Interviewer: The target is a DUF402 domain-containing protein from Streptomycetaceae.

Target sequence: MLKAGRQKVRYAAAVLHDDGVRIGVTAPWALPRVRDFGFVRFEPGDVFTEHYWRDRWYAVKEVRGPGGRLKGWYCDITRPAVVTDDGVCVEDLDLDLWRSADGGTVLRLDEDEFARSGLAVRDPEAAGRALGALEELEALARGGGFSALLAG

Starting minibinder: MSRLLRIDLDREDTEEERERAYRRAEREHRRRGLDPRERRQTFEFPLEGGFVRTVTIDYDPETDEITILELRIEQR

Designer: All structures and binding effects here are model predictions, and experiments might show otherwise.

Interviewer: Will D8P let the binder engage the target more strongly?

Designer: No, less strongly, the prediction says. Neither version has a reliable placement on the target, so contacts cannot explain it. Position 8 is in the binder's first strand, where proline would remove a backbone hydrogen-bond donor.

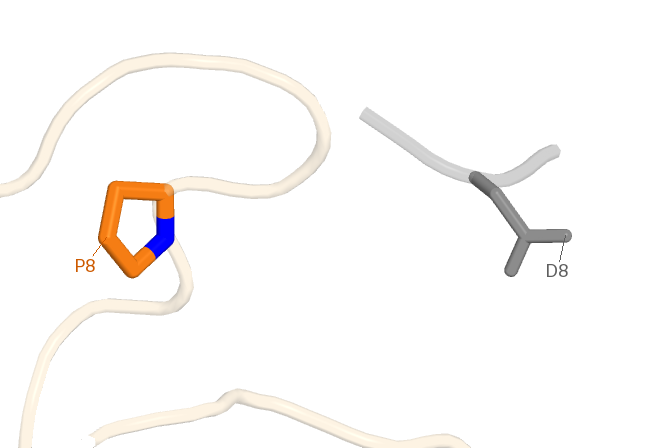
D8P, with the old binder overlaid on the new pose and no target residue near enough to draw; close-ups show old side chains in gray, new in orange and target residues in blue. Dashes in these pictures mark polar contacts in a single prediction; some don't hold up in repeat predictions, and the text doesn't count them.

Interviewer: Does E16M+E74I improve complementarity?

Designer: No, predicted binding worsens. Acids in the binder's first helix and fourth strand become hydrophobic, but the pose stays too uncertain to say why that hurts.

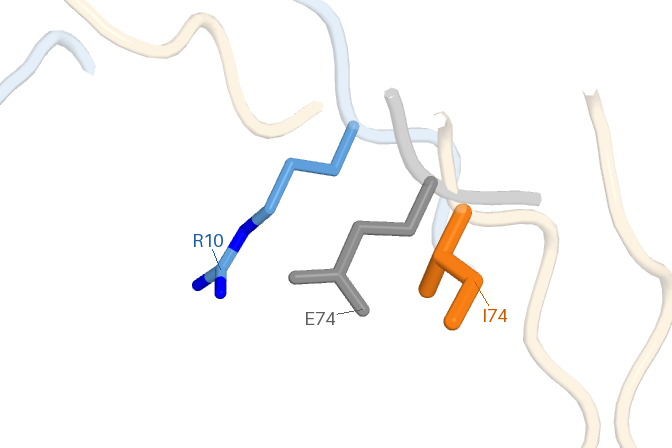
E74I with target R10.

Interviewer: Following Q75L, how does the binder compare with the working design?

Designer: It is predicted to bind worse. The fourth strand trades an amide for a hydrocarbon, again with no dependable contacts to interpret.

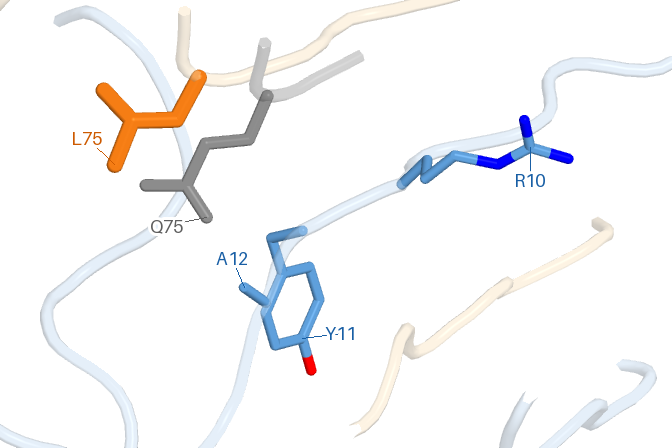
Q75L with target R10, Y11 and A12.

Interviewer: Would you expect R3A+D13E to help?

Designer: No, it should hinder engagement. One binder loop loses a positive charge and another gets a longer acid, and the docking remains unresolved.

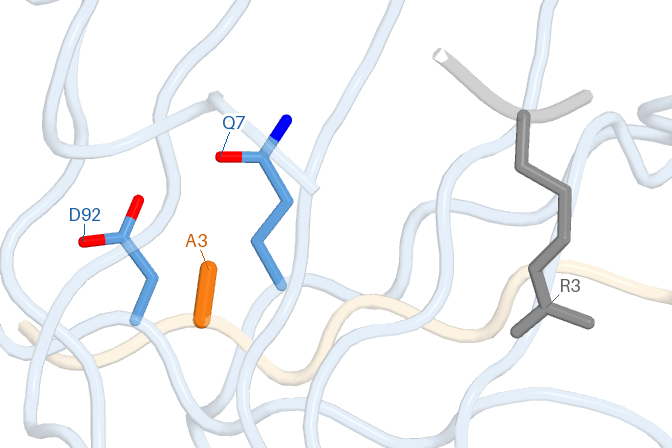
R3A with target Q7 and D92, the old binder overlaid on the new pose.

Interviewer: Can E12Q+Q75V out-bind the working design?

Designer: No, it is predicted to fall short. Neutralizing a first-strand acid and putting valine in the fourth strand yields no trustworthy pose. The starting sequence remains the working design.

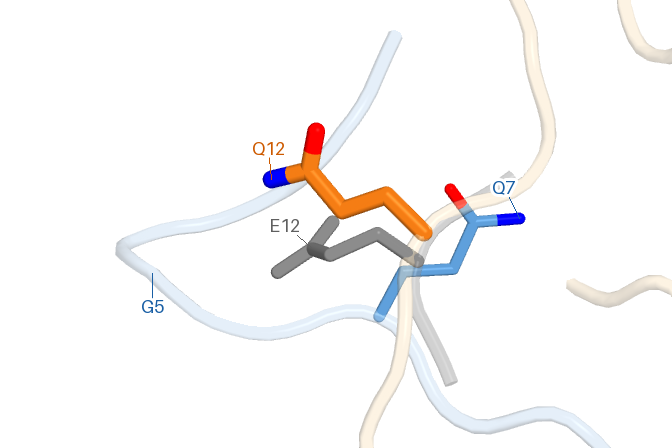
E12Q with target G5 and Q7, the old binder overlaid on the new pose.

Interviewer: Will D8E strengthen engagement?

Designer: Yes, it is predicted to, and a credible pose appears. Binder E8 makes backbone hydrogen bonds with target V88 and V90, pairing strand with strand. Those bonds do not involve the side chain, but glutamate generally suits strands better than aspartate, and its reach may help near target K8 and R10. D8E enters the working design.

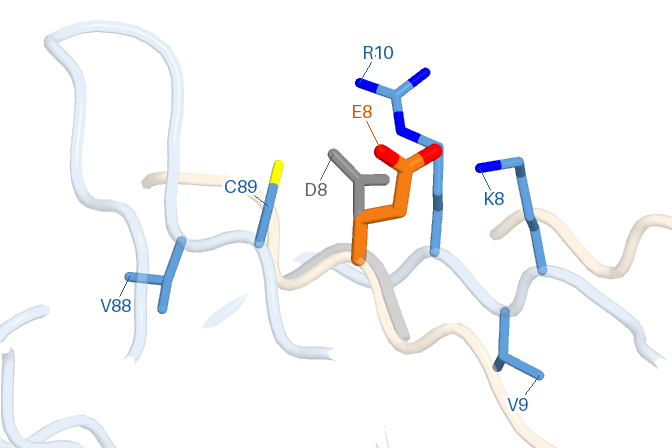
D8E with target K8, V9, R10, V88 and C89.

Interviewer: Does E8W improve the fit?

Designer: No, predicted binding worsens greatly. The defined pose is lost, and with it the pairing to target V88 and V90. Tryptophan is comfortable in strands, so I suspect its bulk or missing charge. E8 stays.

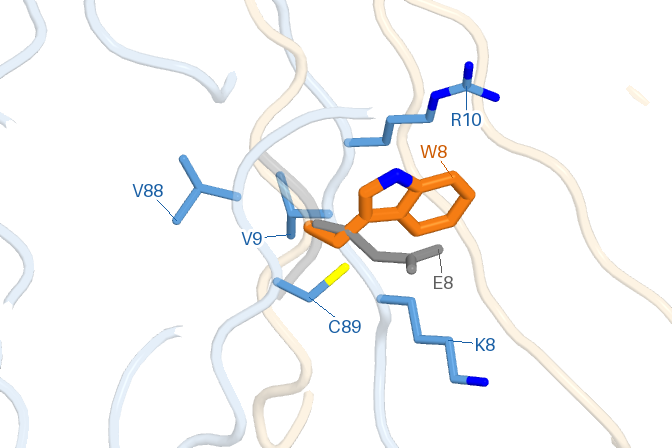
E8W with target K8, V9, R10, V88 and C89.

Interviewer: How does R72D compare?

Designer: It is predicted to bind far better. In the binder's fourth strand, R72 lies against target K8 and close to the like charge of target R10. D72 keeps the K8 contact, hydrogen-bonds to that residue's backbone and forms a salt bridge with R10, which binder E74 gives up. Binder E8 also gains contact with target K8 and C89, and binder D10 with target E91. Turning repulsion into attraction probably drives the gain, and D72 is kept.

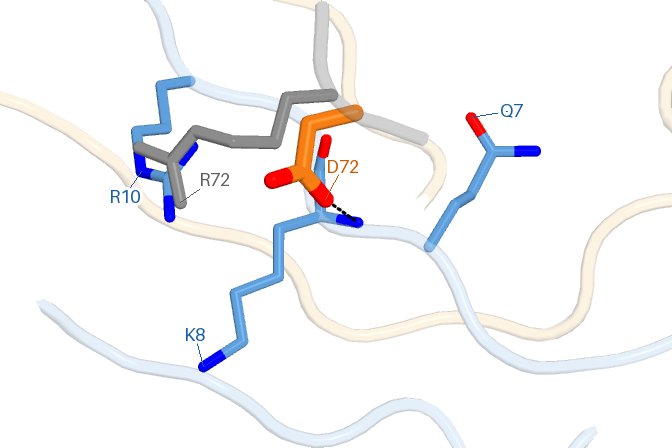
R72D with target Q7, K8 and R10.

Interviewer: Would you expect L9Q+E19K to help?

Designer: No, it should hinder engagement. Like leucine, binder Q9 pairs with the backbone of target V9 and touches V90, and it adds hydrogen bonds to target K61 and D92. In the helix, E19 only grazes target M1, whereas K19 rests on target L2. Binder D10 loses target E91. Extra hydrogen bonds evidently guarantee nothing, though either substitution could be responsible.

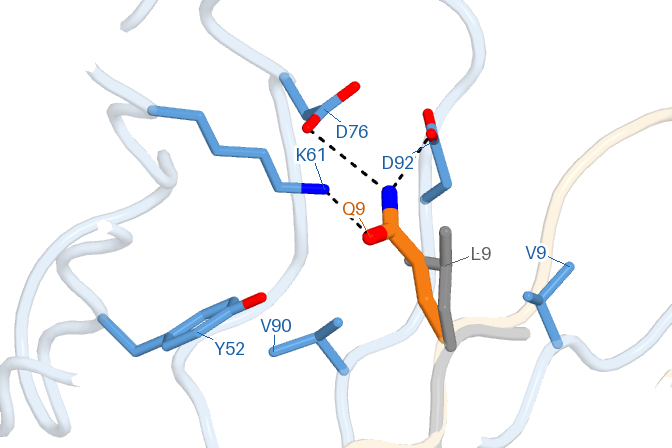
L9Q with target V9, Y52, K61, D76, V90 and D92.

Interviewer: Can R11K+E15Q out-bind the working design?

Designer: No, they tie in the prediction. Binder K11 reproduces arginine's backbone pairing with target Q7, its contacts with target V9 and D92, and its unfavorable closeness to target R35. Helix position 15 goes from brushing target L2 and A4 to touching M1. So little changes chemically that a tie is plausible, and neither is adopted.

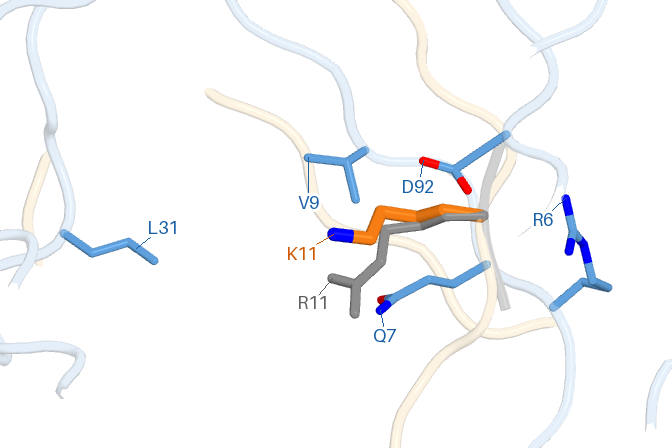
R11K with target R6, Q7, V9, L31 and D92.

Interviewer: Will R6P+E8D make the binder engage more strongly?

Designer: No, less strongly in the model. Binder P6 retains arginine's contacts with target R10 and V88 and adds D86 and G87. Binder D8 keeps its backbone pairing and its salt bridge to target R10, but loses the one E8 makes to target K8. Binder D72 also loses its bridge to R10. The shorter acid may serve this basic patch less well, though proline could also strain the strand.

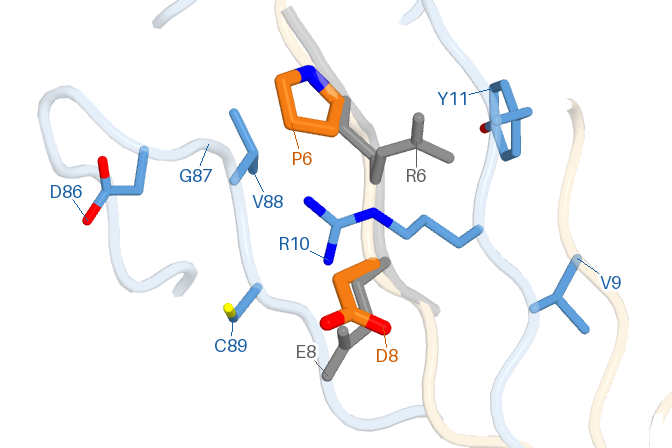
R6P+E8D with target V9, R10, Y11, D86, G87, V88 and C89.

Interviewer: Does I7L+R18S improve complementarity?

Designer: No, predicted binding worsens. Isoleucine and leucine at binder position 7 both pair with target Y11 and nestle among target Y11, A13, Y52 and V88. Helix residue R18 skims target K3, A4 and G5, while S18 meets L2. Binder L5 loses target V88, but that also happens in the R11K+E15Q tie, so the contacts leave this unexplained. Isoleucine's branching may suit the strand better.

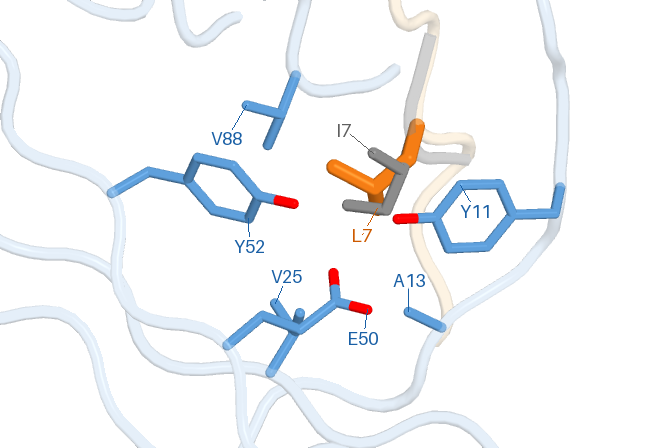
I7L with target Y11, A13, V25, E50, Y52 and V88.

Interviewer: How does E12Q compare on its own?

Designer: It is predicted to bind comparably. Binder E12 sits near two target acids, D94 and E113. Glutamine removes that repulsion, still touches D94 and adds target A4, so the charge clash seems to cost little. E12 stays.

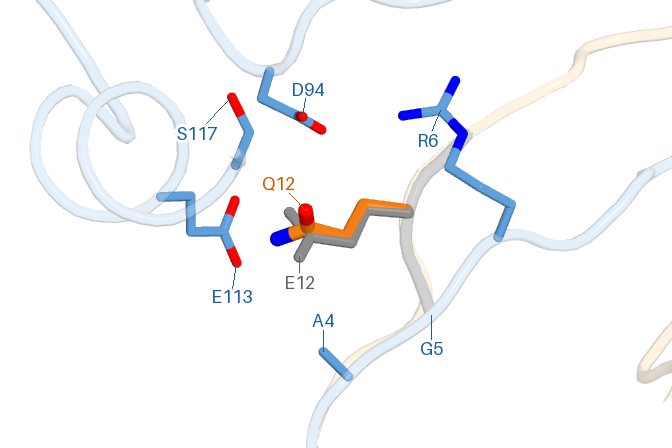
E12Q with target A4, G5, R6, D94, E113 and S117.

Interviewer: Would you expect L4M to help?

Designer: No, predicted engagement seems unaffected. At the start of the binder's first strand, leucine touches target A14, and methionine spreads over A12, A13 and A14. Either hydrophobic side chain seems adequate on this shallow surface, and L4 stays.

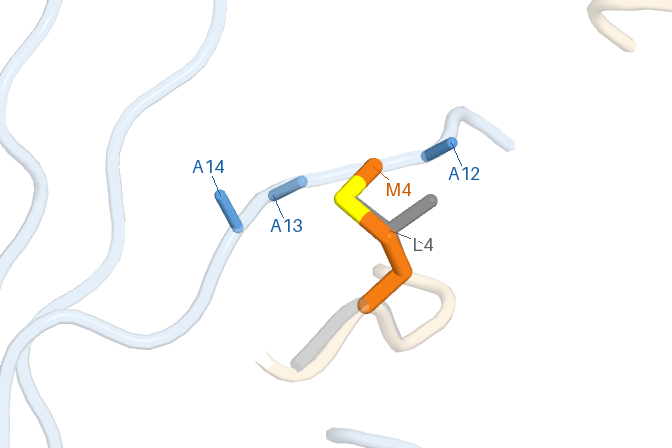
L4M with target A12, A13 and A14.

Interviewer: Can E12P+D72E out-bind the working design?

Designer: Yes, it is predicted to. Binder P12 sheds the repulsion from target D94 and E113 and lies against D92 and D94. Binder E72 keeps the salt bridge to target R10 but gives up aspartate's contacts with K8. Since E12Q only ties, charge removal alone is an unlikely explanation. Proline may stiffen the strand's end, or glutamate may suit the fourth strand better. Both are carried forward.

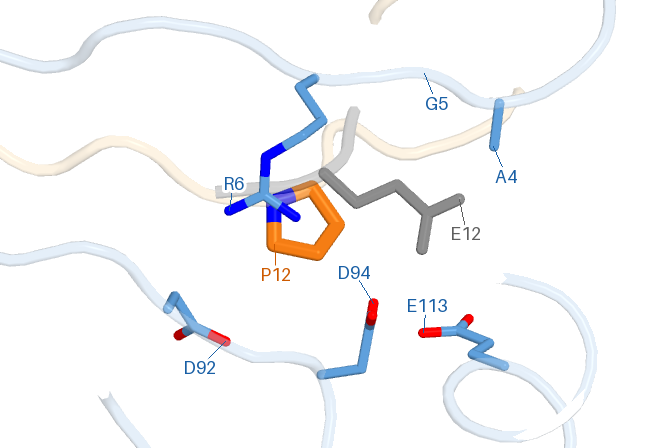
E12P with target A4, G5, R6, D92, D94 and E113.

Interviewer: Will L9Q+I73L strengthen engagement?

Designer: Yes, the prediction is for stronger binding. Binder Q9 keeps the backbone pairing with target V9 and trades leucine's contacts with target Y11 and V90 for hydrogen bonds to Y11 and Y52. Binder L73 retains isoleucine's backbone bonds to target K8 and R10 and adds contact with V9. A salt bridge to target R10 passes from binder E8 to E74. L9Q also appears in a losing candidate, bonded to different partners, so its value may depend on context, or I73L may supply the gain. Both are kept.

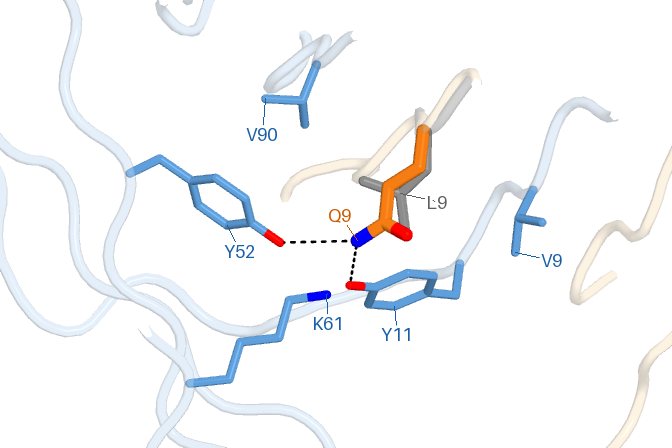
L9Q with target V9, Y11, Y52, K61 and V90.

Interviewer: Which design comes out best overall?

Designer: The one carrying D8E+L9Q+E12P+R72E+I73L. It has a confidently modelled interface and is predicted to bind far better than the start.

Its sequence: MSRLLRIEQDRPDTEEERERAYRRAEREHRRRGLDPRERRQTFEFPLEGGFVRTVTIDYDPETDEITILELELEQR

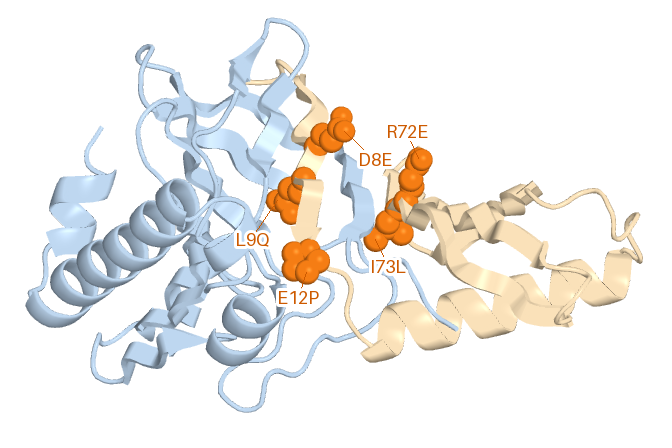
The final complex, with the target in pale blue, the binder in pale orange and side chains that differ from the start as orange spheres.

Interviewer: What does this target want from a binder?

Designer: The predictions favor strand pairing. Binder residues 3 to 13 run between target G5 to V15 and target D86 to D92, while binder L71, L73 and Q75 pair with target K8 and R10.

They also favor acids facing those two basic target residues: glutamate at binder position 8, and aspartate or glutamate at 72, supported by E74. Hydrophobic I7 fills the patch around target Y11, Y52 and V88, and L73 covers target V9. Q9, bonding to the two target tyrosines, and P12, beside target D92 and D94, are favored only as members of paired substitutions. Position 4 accepts leucine or methionine, and 11 appears to accept arginine or lysine.

The predictions argue against arginine at binder position 72 and against tryptophan, proline or, less clearly, aspartate at 8. Additional contacts alone are no reason to expect stronger binding.